The target is a DUF1801 domain-containing protein from Flavobacteriaceae: MQKIYSVEEYLELNSHYADELTVLRNIIMSTELEETVKWSIPTYCLNGKNILGLGAFKNHFCLWFHQGVFLKDAHNLLVNAQENKTKAMRQMRFKTKADIKEAAKLCKRSYRESTCW

The starting design is a 66-residue minibinder: SREELEDRLLELRDEAKLVYVYMGMDLDEVSPRDRAARRRIRRVYRREDAPIQAEIAEVKAALARQ

Predicted starting complex, target first:
Amino acid sequence: MQKIYSVEEYLELNSHYADELTVLRNIIMSTELEETVKWSIPTYCLNGKNILGLGAFKNHFCLWFHQGVFLKDAHNLLVNAQENKTKAMRQMRFKTKADIKEAAKLCKRSYRESTCW
Amino acid sequence: SREELEDRLLELRDEAKLVYVYMGMDLDEVSPRDRAARRRIRRVYRREDAPIQAEIAEVKAALARQ
Repeated sequence: MQKIYSVEEYLELNSHYADELTVLRNIIMSTELEETVKWSIPTYCLNGKNILGLGAFKNHFCLWFHQGVFLKDAHNLLVNAQENKTKAMRQMRFKTKADIKEAAKLCKRSYRESTCW
Repeated sequence: SREELEDRLLELRDEAKLVYVYMGMDLDEVSPRDRAARRRIRRVYRREDAPIQAEIAEVKAALARQ
């Protein structure tokens, strides 16, 4: 159980994916989403609602889409890793930097959909 | 081996972290006043967490014997 208080701290503790997560972070920070930390992970909010999250693990990194069920997923990149738990959450898992390009599109679409909400 | 045990411990910590994160996300989607829904969510995730914590304890005990 790790308590962290900043995204910079999260990147330092997960340095093996820090560069990859920084690319995703910069894409997200180009929007009006507010950066915070929830559940010891970087979390991005709009109008009090969670929109996106970042995660690093031993052998992959990921992006959570809190309203992912409503996103058009033309490349089948989103998975419901929590099939038994929530209906809206979708996750995109990455192993390499090459996988990040479609994440940029989905991050910006997630933001646009949340502004209609 | 010691290296295998340390590697397994890191994997188990990832699994526990994921359970914790998903529980937090589920709790955040229900009203803080809906105590029944919140208790159900915590019970589900405690059931998933329990075997992970048991194996963590076993790996830590094995490492202590090294």

The site combines strands and loops. The target's strands present Ile41, Phe57 and Trp64, and its loops add Trp39, His66 and Met89, making a largely aromatic and hydrophobic surface, with Lys58 and Lys85 nearby. The binder lays its first helix across this surface. All statements about binding here come from computed structures, and neither structures nor outcomes have been measured. Each variant is compared with the incumbent, the best design so far.

Problem: On the binder's first helix, Asp7 forms a salt bridge with target Lys58, while Asp14 rests against target Phe57 and hydrogen-bonds to the Lys58 backbone. What do Asp7Arg and Asp14His do together?

Solution: The variant is predicted to bind far more weakly, so the starting design stays. No reliable placement on the target emerges. Losing both carboxylates and bringing a positive charge toward Lys58 is a plausible cause, though the swaps cannot be judged separately.

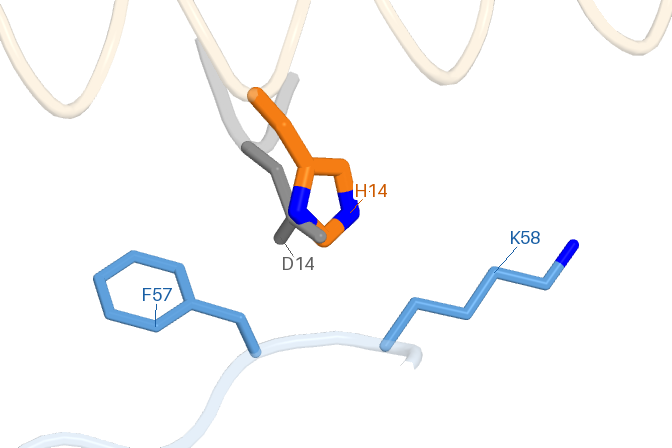
Asp14His beside target Phe57 and Lys58, with the old side chain gray, the new one orange and target residues blue. Throughout, dashed lines are the polar contacts of just the one model drawn; some don't hold up in repeat predictions, and the text doesn't count them.

Problem: Binder Leu10, on the same helix, leans against target Lys58. How does Leu10Met fare?

Solution: The modelled interaction is essentially unchanged, and leucine stays. Methionine lies against the same lysine, suggesting that either nonpolar side chain can serve.

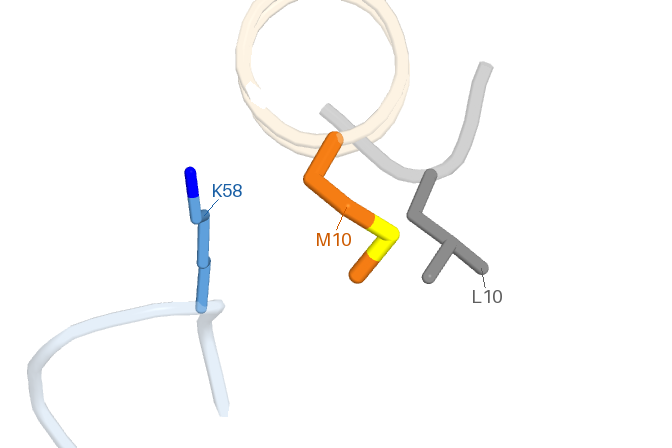
Leu10Met next to target Lys58.

Problem: Farther along that helix, Met25 sits among target Trp39, Trp64, His66 and Met89, while Asp26 only grazes target Lys85 and Thr86. What follows from Met25Phe with Asp26Lys?

Solution: The pair is predicted to improve binding, and both swaps enter the incumbent. Phe25 keeps methionine's partners and adds target Ile41, whereas Lys26 just brushes Lys85. Binder Asp14 gains packing against target Lys58, and binder Tyr22 now touches Lys85 and hydrogen-bonds to its backbone. A broad aromatic ring may fill the hydrophobic pocket better, but either swap could contribute.

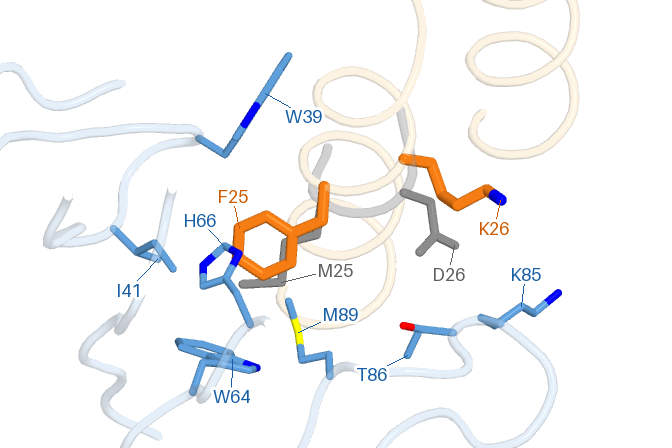
Met25Phe and Asp26Lys among target Trp39, Ile41, Trp64, His66, Lys85, Thr86 and Met89.

Problem: The binder's Lys26 makes only glancing contact with target Lys85. What does Lys26Leu change?

Solution: Predicted binding stays about level, so Lys26 remains. Leucine finds no lasting partner, and the lysine's positive charge appears to offer no particular advantage.

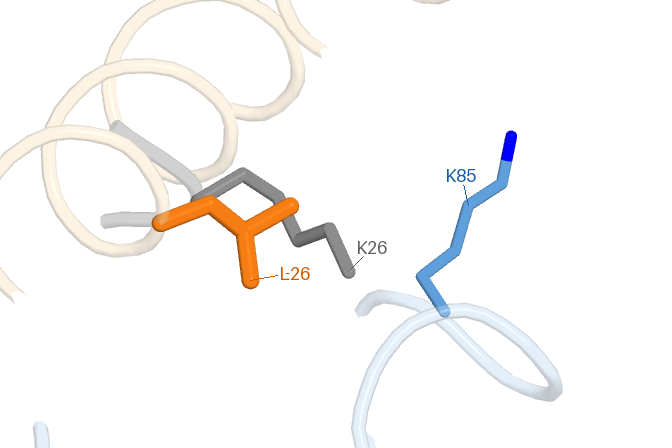
Lys26Leu near target Lys85.

Problem: Leu27, also on the binder's first helix, touches target Trp39. What is the effect of Leu27Met?

Solution: The variant is predicted to bind about as tightly as the incumbent and is set aside. Met27 still meets Trp39, although binder Phe25 loses contact with that ring and binder Leu18 with target Phe57. The interface seems to tolerate this much rearrangement.

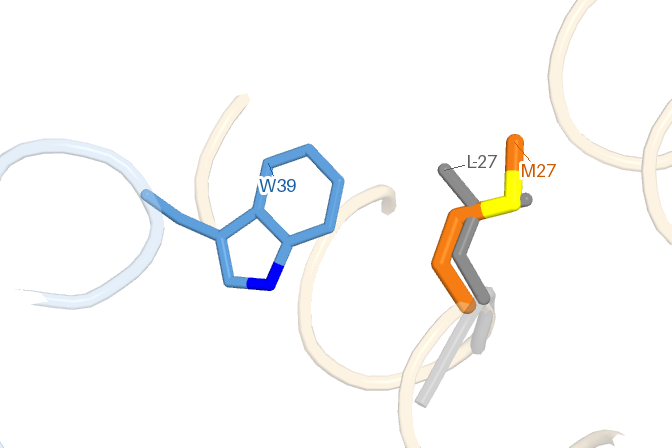
Leu27Met beside target Trp39.

Problem: Arg42 lies on the binder's second helix and has no persistent contact with the target. What happens with Arg42Gln?

Solution: The modelled interaction holds steady, and the incumbent stands. Glutamine makes no persistent contact either, which probably explains why removing the charge matters so little.

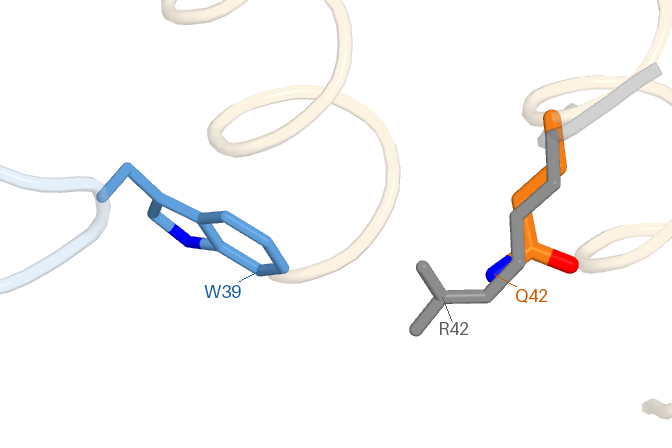
Arg42Gln, shown with target Trp39.

Problem: Binder Leu27 rests on target Trp39, and Glu48, on the binder's second helix, forms a salt bridge with target Lys85. Where do Leu27Gln and Glu48Tyr lead?

Solution: There is no appreciable change in predicted binding, and neither swap is kept. Neither new side chain engages the target steadily. Binder Tyr22 also loses its contacts with Lys85, and binder Asp28 its hydrogen bond to Trp39. These losses leave the even result unexplained, but they suggest that some visible contacts are dispensable.

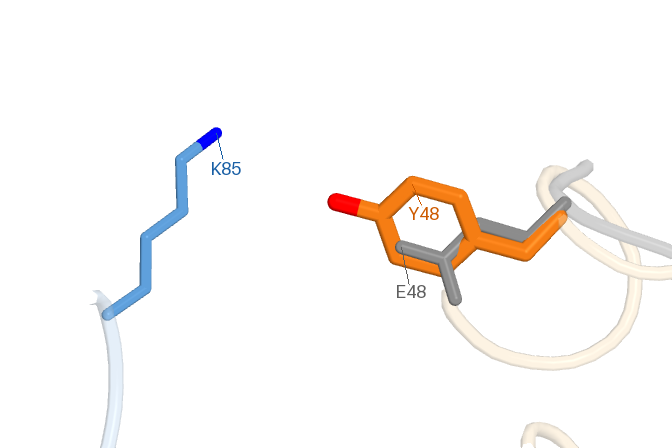
Glu48Tyr near target Lys85.

Problem: Val21, on the binder's first helix, sits against the target's strand residues Ile41 and Trp64. What comes of Val21Ile?

Solution: The modelled interaction gets much stronger, and Ile21 joins the incumbent. It touches the same partners, so its extra carbon plausibly fills the space between them more snugly. Elsewhere, binder Glu11 gains a salt bridge to target Lys58, binder Glu29 meets target Thr86, and binder Lys26 comes near the like charge of target Lys85. Binder Lys17 and Tyr22 let go of target Met1 and Lys85, respectively. The gain belongs to this single swap, though it may act partly through these wider adjustments.

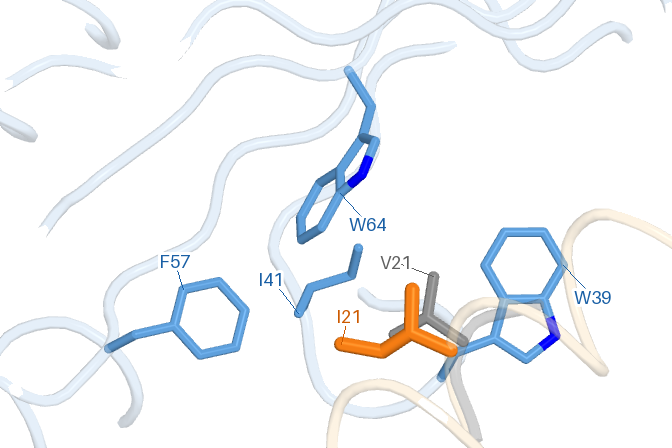
Val21Ile among target Trp39, Ile41, Phe57 and Trp64.

Problem: Gly24, in the binder's first helix, scarcely reaches target Trp39, while binder Glu48 pairs with target Lys85. What should we expect from Gly24Pro with Glu48Asp?

Solution: These swaps are predicted to impair binding severely, and both are dropped. Pro24 presses on Trp39, and Asp48 keeps the salt bridge. Binder Phe25 loses target Trp39 and Ile41, and binder Glu11 loses target Lys58, while binder Lys17 picks up target Asn14, Phe57 and the Ala56 backbone. Proline is the likelier culprit, since it lacks a backbone amide hydrogen and could distort the helix beside Phe25, but it is not tested alone.

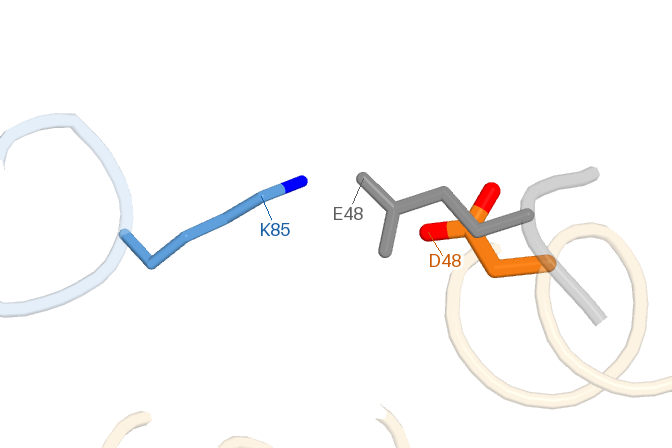
Glu48Asp beside target Lys85.

Problem: Binder Gly24 skims target Trp39, and binder Phe25 nestles among target Trp39, Ile41, Trp64, His66 and Met89. How does the design respond to Gly24Ile with Phe25Lys?

Solution: It is predicted to bind much more weakly, leaving the incumbent in place. The binder adopts a different pose, in which Ile24 has no stable contact and Lys25 retains only Trp39. A charged amine is probably costly to bury in this pocket, although added bulk at position 24 may also matter.

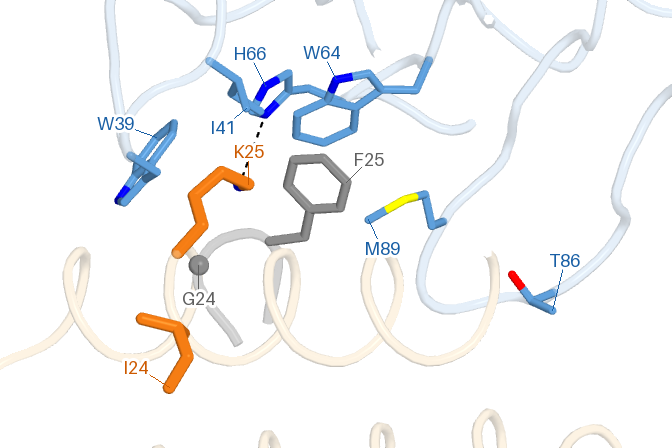
Phe25Lys and Gly24Ile with target Trp39, Ile41, Trp64, His66, Thr86 and Met89.

Problem: Binder Asp14 touches target Phe57 and Lys58 and hydrogen-bonds to the latter's backbone. What does Asp14Arg do on its own?

Solution: The modelled interaction gets weaker, so Asp14 is retained. The binder sits differently, with Arg14 against target Gln67. A short carboxylate can accept a hydrogen bond from a backbone amide, a job that the long, positive arginine presumably cannot take over.

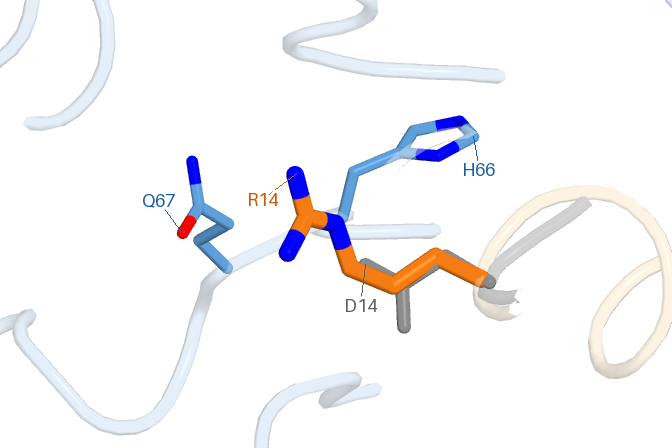
Asp14Arg near target His66 and Gln67, with the earlier binder superimposed on the variant's pose.

Problem: The ring of binder Phe25 contacts target Trp39, Ile41, Trp64, His66 and Met89. What happens when Phe25Tyr adds a hydroxyl?

Solution: The swap is predicted to impair binding greatly, and phenylalanine stays. Tyr25 hydrogen-bonds to target Thr43 but no longer touches Ile41 or Trp64. Binder Leu27 gains contact with Trp39, while binder Glu11, Lys26 and Glu29 part from target Lys58, Lys85 and Thr86, respectively. Accommodating the hydroxyl apparently draws the ring off the hydrophobic strand surface, at a cost the new hydrogen bond does not repay.

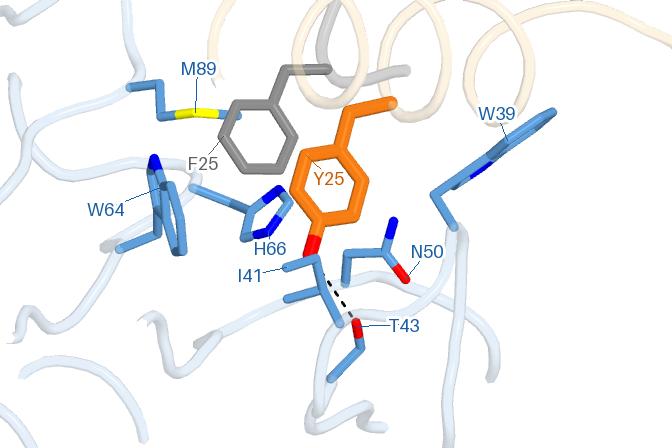
Phe25Tyr among target Trp39, Ile41, Thr43, Asn50, Trp64, His66 and Met89.

Problem: Binder Leu10 touches target Lys58, and binder Lys26 lies against target Lys85, positive charge near positive charge. What results from Leu10Ala with Lys26Glu?

Solution: This variant is predicted to bind more tightly and becomes the incumbent. Ala10 still touches Lys58, although binder Glu11 loses its salt bridge there. Glu26 stays against Lys85 and adds a hydrogen bond to target Gln82. That bond and the relief of charge repulsion offer a reasonable explanation, but the alanine's share is unknown.

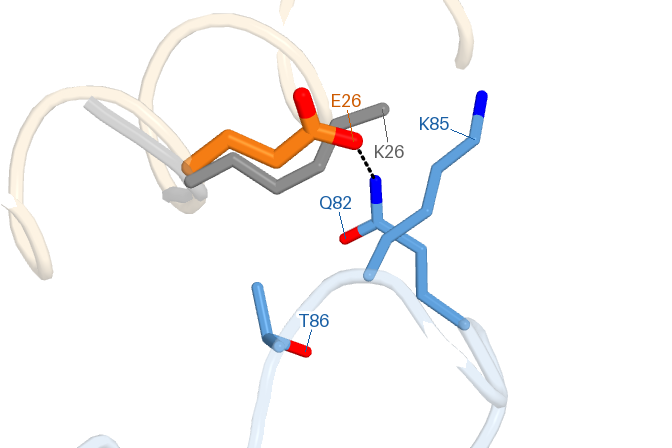
Lys26Glu beside target Gln82, Lys85 and Thr86.

Problem: Binder Asp14 meets target Phe57 and the Lys58 backbone, while binder Gly24 lightly brushes target Trp39. How do Asp14Ile and Gly24Met fare together?

Solution: The modelled interaction becomes far weaker, and neither swap survives. The binder has no dependable pose from which to read contacts. Isoleucine's side chain cannot make aspartate's hydrogen bond, and methionine may crowd the interface, so either could be responsible.

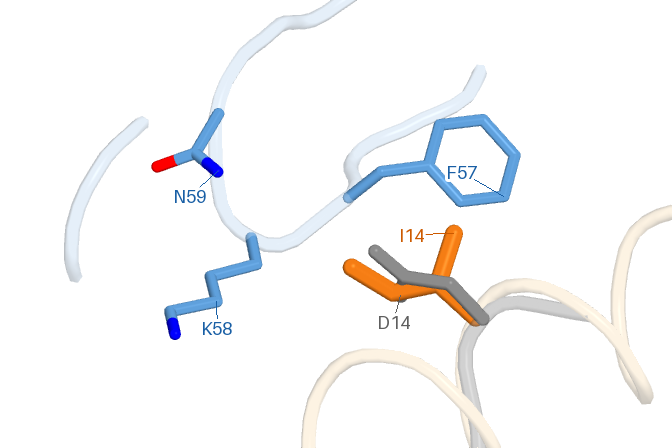
Asp14Ile near target Phe57, Lys58 and Asn59, with the variant superimposed on the earlier design's pose.

Problem: Binder Phe25 occupies the pocket that includes target Ile41 and Met89, and binder Glu26 engages target Gln82 and Lys85. What if Phe25Met and Glu26Asp restore the starting residues?

Solution: The reversal is predicted to impair binding and is not adopted. Met25 keeps target Trp39, Trp64 and His66 but misses Ile41 and Met89, and Asp26 merely grazes target Lys85 and Thr86. Binder Glu29 loses its hold on target Thr86, Lys87 and Ala88. New contacts, from binder Tyr22 to Trp64 and Met89 and from binder Asp28 to target Lys38, seem not to compensate. Poorer pocket filling and a shorter acidic side chain may both contribute.

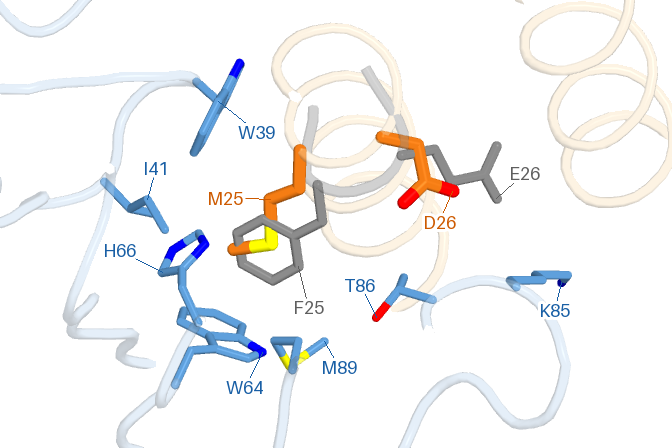
Phe25Met and Glu26Asp among target Trp39, Ile41, Trp64, His66, Lys85, Thr86 and Met89.

Problem: Binder Asp7 pairs with target Lys58, while binder Glu26 hydrogen-bonds to target Gln82 and touches target Lys85. What do Asp7Tyr and Glu26Pro bring?

Solution: The variant is predicted to bind far more weakly, and the incumbent holds. No trustworthy arrangement of the complex appears. Tyrosine cannot keep the salt bridge, and proline removes a carboxylate while possibly straining the helix, but the blame cannot be divided.

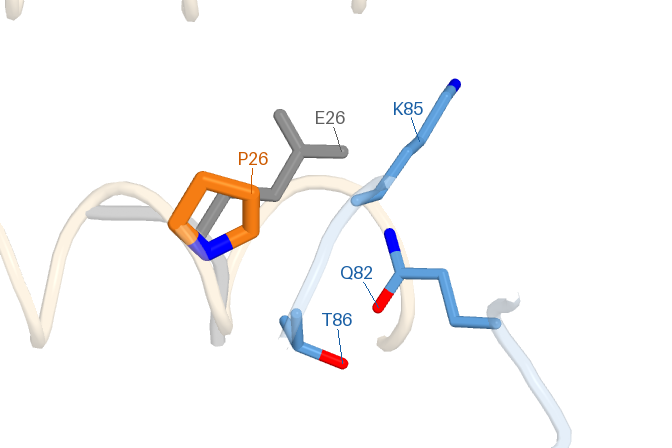
Glu26Pro near target Gln82, Lys85 and Thr86, with the variant overlaid on the earlier design's pose.

Problem: Ala50, on the binder's second helix, has no regular partner on the target. What does Ala50Arg do?

Solution: Predicted binding is much the same, so alanine stays. Arginine finds no partner either, probably because the position is too far from the target.

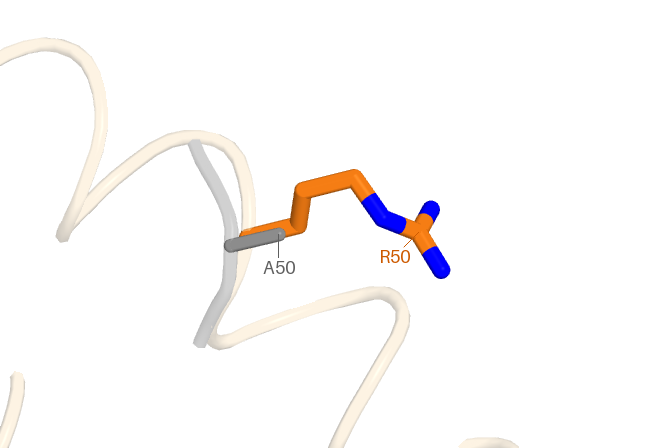
Ala50Arg, with no target residue close enough to be drawn.

The best design overall carries Leu10Ala, Val21Ile, Met25Phe and Asp26Glu, and is predicted to bind far more tightly than the start, with a confidently modelled interface: SREELEDRLAELRDEAKLVYIYMGFELDEVSPRDRAARRRIRRVYRREDAPIQAEIAEVKAALARQ

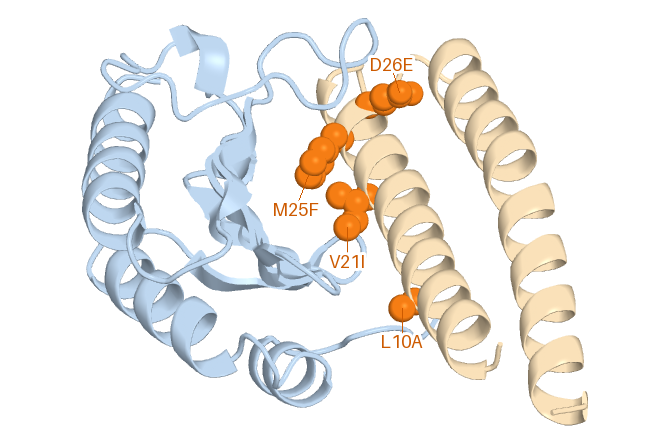
The whole final complex, with the target pale blue, the binder pale orange and the side chains that differ from the start as orange spheres.

The predictions favor a first helix with closely fitted nonpolar side chains at binder positions 21 and 25. Isoleucine at 21, against target Ile41 and Trp64, has the clearest support. At 25, phenylalanine suits the pocket of target Trp39, Ile41, Trp64, His66 and Met89. Binder Leu18, Tyr20 and Tyr22 extend this packing, though they are never varied.

Around that core, the predictions favor acidic residues: Asp14 at the backbone of target Lys58 and, on evidence from paired swaps only, Asp7 at that lysine's charge and Glu26 by target Gln82 and Lys85. Binder Asp28 and Glu29 add hydrogen bonds whose worth is untested. Binder positions 10, 27, 42, 48 and 50 appear more forgiving.

The modelled results argue against tyrosine at 25 and arginine at 14. With less certainty, since these swaps come in pairs, they also argue against lysine at 25, proline in the contacting helix, and larger residues in place of Gly24.